# Minibinder interface with a glyoxalase family protein

The target is a glyoxalase/bleomycin resistance protein/dioxygenase from Alphaproteobacteria.

Target sequence: MAAKSSAKSSAKMPARIRHIALCVKDIKATADFYEKAFGLKRTEIKEGSTAWNCYMSDGEINLALLQYKSEVGSGVPAGWTGIHHFGFQCDDMPKQQKQIEKAGGKFFFDLGEPEDEGFERKFKDPNGIVFDINWKGWQLTKDKVKNAKGGLRPAKLAAARKKVAKKTSKPKAVRKKK

Starting binder: GLDEEQIELAMAYLVAGDAKEKRSAIRFLRRFLAETDGDEDDIEEIQQMLERVENGEELSEEEQERLKELAMKVLM

The two are predicted to dock like this:
């Protein structure tokens, strides 16, 4: 018998796969298909600058449909269809980036500002496959975060507030009687 | 340095992108321009074109090709 596999400590909650983007030929027909076949929720189809887009979801995973207008901004040949990229929701973007880079991932491109709700930071894995990370999550998923501050961890902020409160502890605030 | 795919994506957003995408591309290129040791005149020419796009100007097709050529030269 092999030595006891050292049972790794329970994995902390890792970054979570929450986003898959499909490059498609006919976004309306594709959205109709997934809605009919699987009952997925969906957004309106919207025109972006380089692609039409529509988000769908089972509540766990955002399934984005992208119909590119041309090769411009797509990263794929005209007419190509397939899984275009995928993404992870994470709780600590700077820490997650360090882990990605240490593991051999390479920064690729940022879309938006870190504080923006739609901010995405894109990397390539060692195979050249594009993935992105964000902290707020993707539309229609149950895990979309409402309170995250772009890049600041809540525990760090709370510790700072606790330290200030400890130094300036005050009796009950006196409300003005009116 | 940047690879050709990154520069092509930035150019696509500068030319065809909405306001958010244009700003993303400008910020992306400026980040790497600050780190490059390329020709100062080339860097200045890139910065002037980025400023024009940031101010809402459209670059001509010749200027777009020039910007791409300079970015390839300086940032790759």

All structures and effects here come from computational prediction rather than measurement, and real binding may differ.

## The helix faces and the target strand

Mutant 1 combines Ala16Tyr, Ser24Tyr and Ala25Lys, and all told it is predicted to bind more weakly than the starting baseline. In helix 1, Tyr16 leans on target Val72. In helix 2, Lys25 reaches target Phe109 and the Asp110 backbone, while Tyr24 hydrogen-bonds to target Asp116 but gives up serine's contacts with Leu111 and the Gly112 backbone. The binder repositions, suggesting that the added bulk fits poorly.

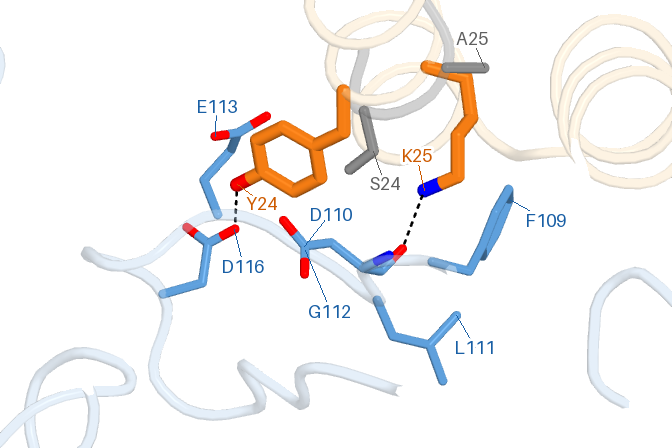
Ser24Tyr and Ala25Lys by target Phe109, Asp110 and Asp116, old binder overlaid on the new pose, with old side chains gray, new ones orange and target residues blue. These views use one predicted model apiece and draw its polar contacts as dashes; the text follows the consensus of the predictions, so the two can differ.

Mutant 2 carries Gln6Glu and Ala25Val, and its predicted hold is much looser than the baseline's. Glu6 gains a salt bridge to target Lys124 but loses glutamine's hydrogen bond to the Phe108 backbone. Val25 meets target Phe109, yet the binder moves, pulling Glu5 off target Phe108 and Phe32 off target Phe107.

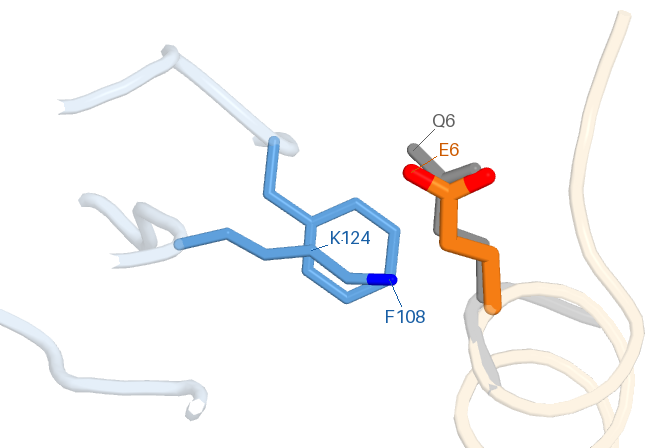
Gln6Glu beside target Phe108 and Lys124, with the old binder overlaid on the new pose.

With Ala10Gly and Phe32Ile, mutant 3 is expected to bind less readily. Position 10 only grazes target Phe109 either way, while Ile32 loses the ring's contact with target Phe107. That loss may matter, as may glycine's tendency to destabilize a helix.

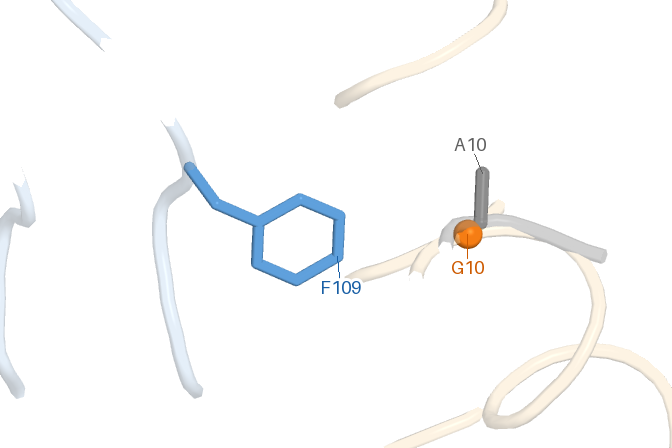
Ala10Gly near target Phe109.

In mutant 4, Ala16Ser, Glu21Pro and Arg27Lys make the modelled interaction weaker. Ser16 adds no contact, and Lys27 keeps the salt bridge to target Glu113. Pro21 trades a hydrogen bond with target Ser49 for contact with Leu111, and the binder settles differently. The lost bond or proline's rigid backbone could be responsible.

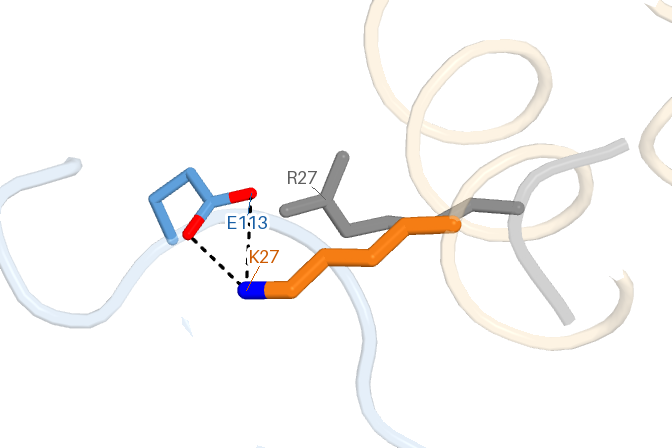
Arg27Lys beside target Glu113.

Mutant 5, with Lys20Arg, Phe28Arg and Arg31His, shows poorer predicted binding. Arg20 reaches the target Gly118 backbone, and Arg28 forms a salt bridge with target Asp110. However, Arg28 also puts a charge against target Phe107 and Phe109, which probably suit a nonpolar partner. His31 and Phe32 both leave target Phe107, and Ser24 stops resting on target Leu111.

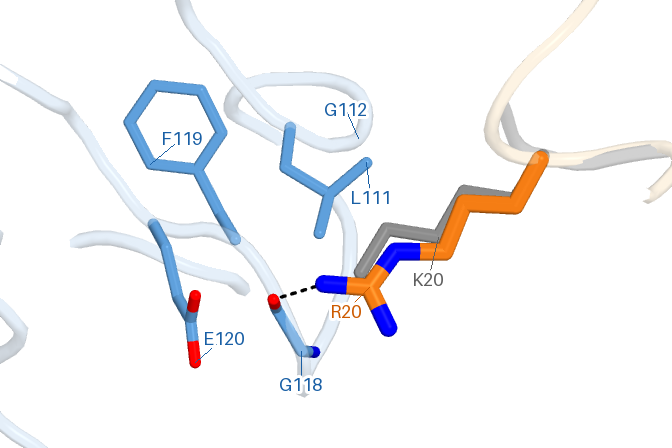
Lys20Arg near target Leu111, Gly112 and Gly118, with the old binder overlaid on the new pose.

## Around target Lys124, Phe108 and Gly118

Mutant 6 pairs Glu5Asp with Lys20Arg and, overall, is predicted to bind more strongly. The shorter Asp5 retains both the contact with target Phe108 and the salt bridge to Lys124. Lys20 only skims the target loop, whereas Arg20 hydrogen-bonds to its Gly118 backbone, plausibly helped by the longer reach of the guanidinium group. Neither replacement is tested alone, and both carry forward into the new baseline.

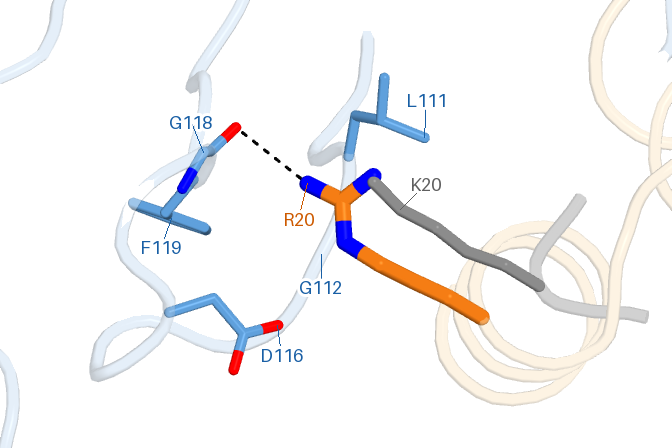
Lys20Arg beside target Leu111, Gly112 and Gly118.

Mutant 7 introduces Asp3Asn, Asp5Glu and Gln6Glu, and its computed grip is far looser than the baseline's. Asn3, in the loop before helix 1, and Glu5 lose their salt bridges to target Lys124, which pairs with Glu6 instead. Glu5 also leaves target Phe108, and Phe28 leaves target Phe107 as the binder moves. As in mutant 2, Glu6 lacks the bond to the target Phe108 backbone, possibly because it has no amide hydrogen to donate.

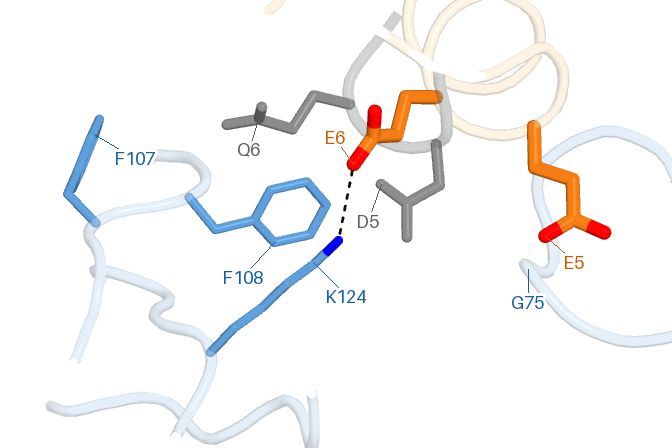
Asp5Glu and Gln6Glu near target Gly75, Phe108 and Lys124.

Given Asp3Tyr and Arg20His, mutant 8 is expected to bind much less readily. Tyr3 exchanges the salt bridge with target Lys124 for a hydrogen bond to Lys106. The shorter His20 merely brushes the target loop and loses the Gly118 bond. Two polar anchors therefore go together, and either may account for the drop.

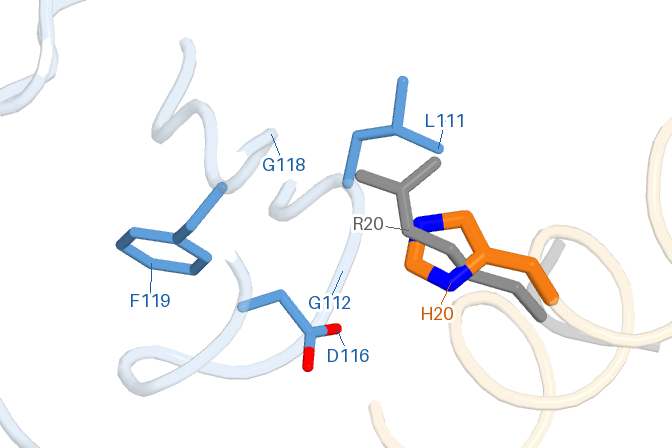
Arg20His near target Leu111, Gly112 and Gly118.

In mutant 9, Gln6Trp and Leu9Tyr leave the predicted interaction far weaker. The binder cannot be placed reliably, so its new contacts are unknown. In the baseline, Gln6 bonds to the target Phe108 backbone and Leu9 nestles among target Gly73, Phe108 and Phe109, a space that may be too tight for two large rings.

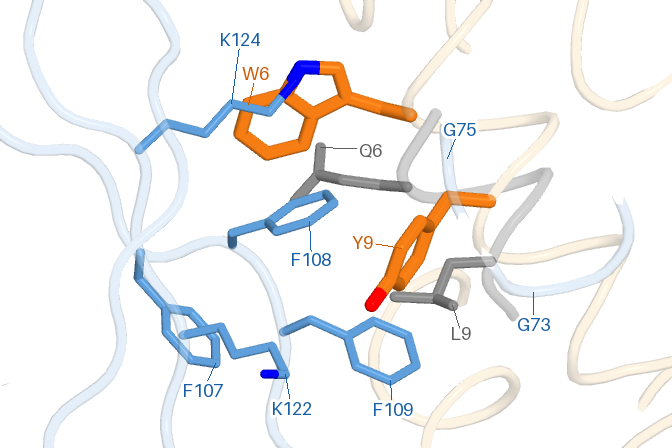
Gln6Trp and Leu9Tyr with target Gly73, Phe108 and Phe109.

## Target Val72 and the aromatic patch

Mutant 10, carrying Ala12Leu, Gly17Met and Arg31Met, shows much poorer computed binding. Leu12 spreads from target Val72 onto Gly73, which Leu9 loses as the binder moves, so crowding is possible. Met31 leaves target Phe107. Met17 gains no firm contact and removes a glycine that may help the turn between the helices.

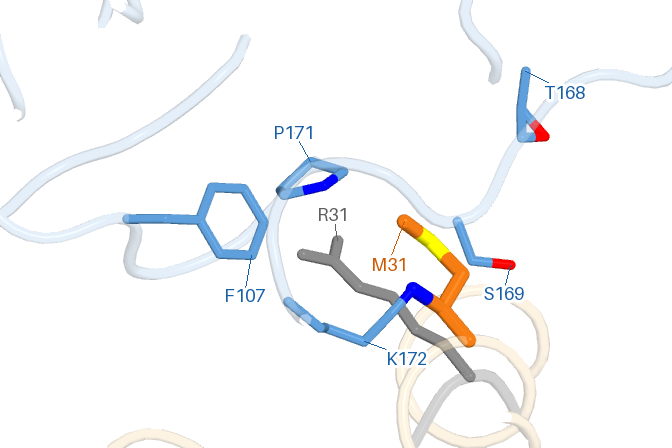
Arg31Met with target Phe107 and Thr168.

Mutant 11 makes the replacements Tyr13Phe, Ala16Arg and Arg20Ala, and on balance is predicted to bind more weakly. Phe13 still lies against target Phe109 and Leu111, and Arg16 adds contact with target Val72 and a hydrogen bond to Ser70. Ala20 cannot reach target Gly118, a loss these gains apparently fail to offset.

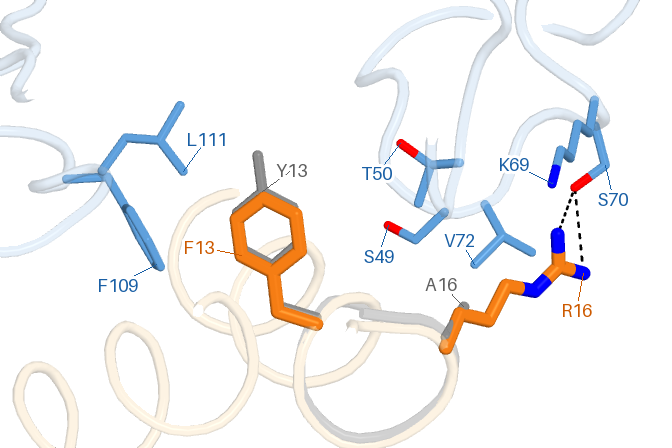
Tyr13Phe and Ala16Arg near target Ser70, Val72, Phe109 and Leu111.

Mutant 12 combines Ala16Val, Phe28Leu and Arg31His, and its modelled hold is firmer than the baseline's. Val16 only brushes the target loops, Leu28 keeps the ring's contacts with target Phe107 and Phe109, and His31 lets go of Phe107. The gains lie elsewhere: binder Ala10 meets target Phe109, Arg20 meets Leu111, and Arg23 forms a salt bridge with Glu113, although Arg27 lies less closely against that glutamate. The smaller leucine may let the helices seat better, but no replacement is isolated. All three enter the baseline.

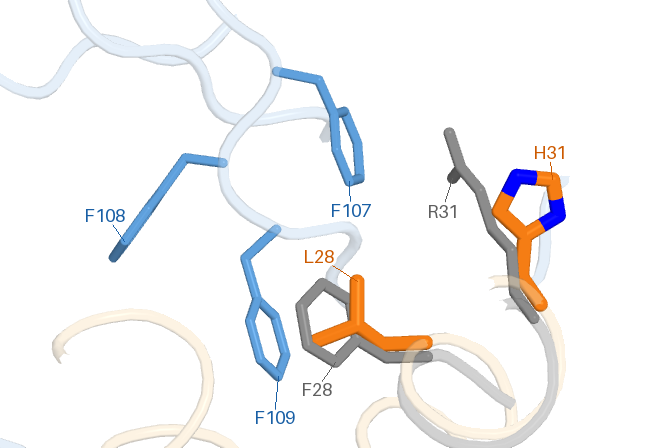
Phe28Leu and Arg31His beside target Phe107, Phe108 and Phe109.

## The flanking target loops

With Ala12Gly and Arg23Lys, mutant 13 is expected to bind about as readily as the baseline. Gly12 has only glancing contact with target Val72, and Lys23 loses the salt bridge to target Glu113. Binder Tyr13 picks up target Thr50, which may compensate. The baseline stays.

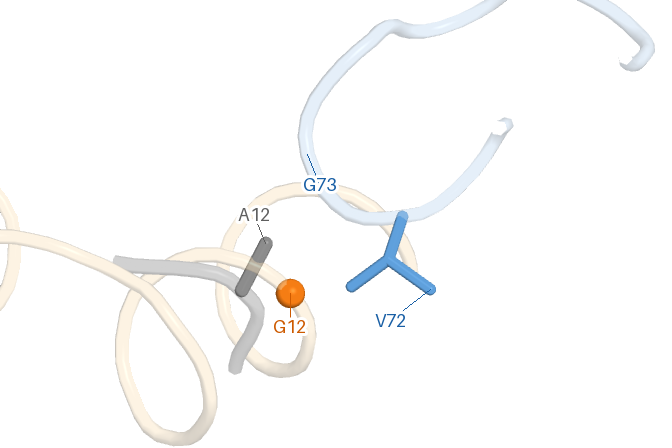
Ala12Gly near target Val72 and Gly73.

In mutant 14, Tyr13Phe and Val15Ile make the predicted interaction neither clearly stronger nor weaker, and neither is kept. Phe13 preserves the contacts with target Phe109 and Leu111, suggesting that the hydroxyl contributes little. Position 15 stays clear of the target.

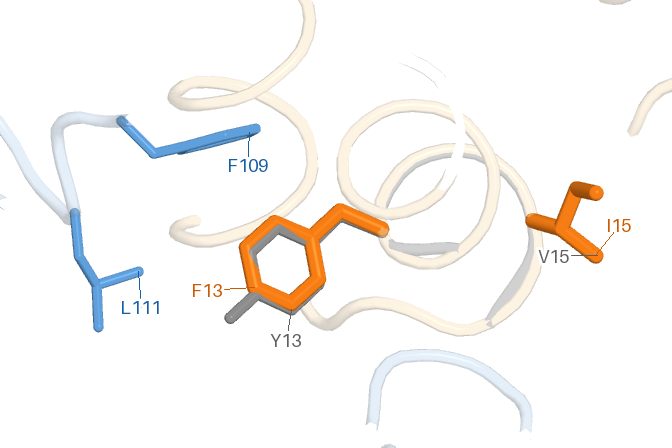
Tyr13Phe and Val15Ile with target Phe109 and Leu111.

Mutant 15, with Ala12Gly, Arg27Asn and Glu62Ala, shows essentially unchanged predicted binding. Gly12 again eases off target Val72, and position 62 in helix 4 has no lasting contact. Asn27 hydrogen-bonds to target Glu113 in place of a salt bridge. The binder moves, losing the Arg23 salt bridge and Glu21's bond to target Ser49, while Tyr13 gains target Gly73. The contacts do not explain why these losses cost so little, and the baseline stands.

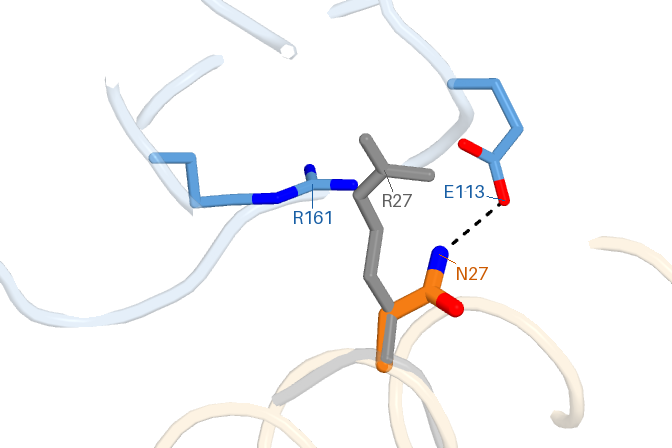
Arg27Asn near target Glu113 and Arg161, with the old binder overlaid on the new pose.

## What the target favors

The best design is mutant 12, carrying Glu5Asp, Ala16Val, Lys20Arg, Phe28Leu and Arg31His. It is predicted to bind far better than the starting design, with a confidently modelled interface.

Final binder: GLDEDQIELAMAYLVVGDAREKRSAIRLLRHFLAETDGDEDDIEEIQQMLERVENGEELSEEEQERLKELAMKVLM

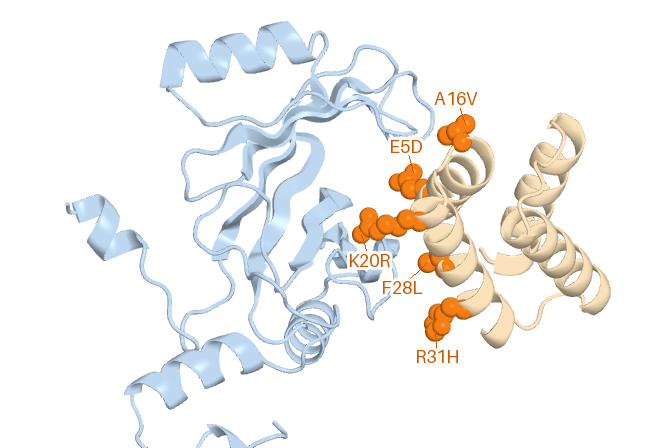
The final complex, with the target pale blue, the binder pale orange and side chains that differ from the start as orange spheres.

The predictions favor a nonpolar face against target Phe107, Phe108, Phe109 and Leu111, made from binder Leu9, Ala10, an aromatic ring at 13 and leucine at 28. Polar anchors border it: acidic residues at 3 and 5 for target Lys124, Gln6 for the strand backbone, Arg20 for the Gly118 backbone and a small Ser24 for the Gly112 backbone. Binder Glu21, Arg23 and Arg27 reach target Ser49 and Glu113, but those links appear more adaptable.

The predictions disfavor mutants with glutamate at 6, bulk at 6 and 9, residues larger than alanine at 12 or 25, a short side chain at 20, or a charge at 28. Each was tested alongside other replacements, so its individual cost is inferred.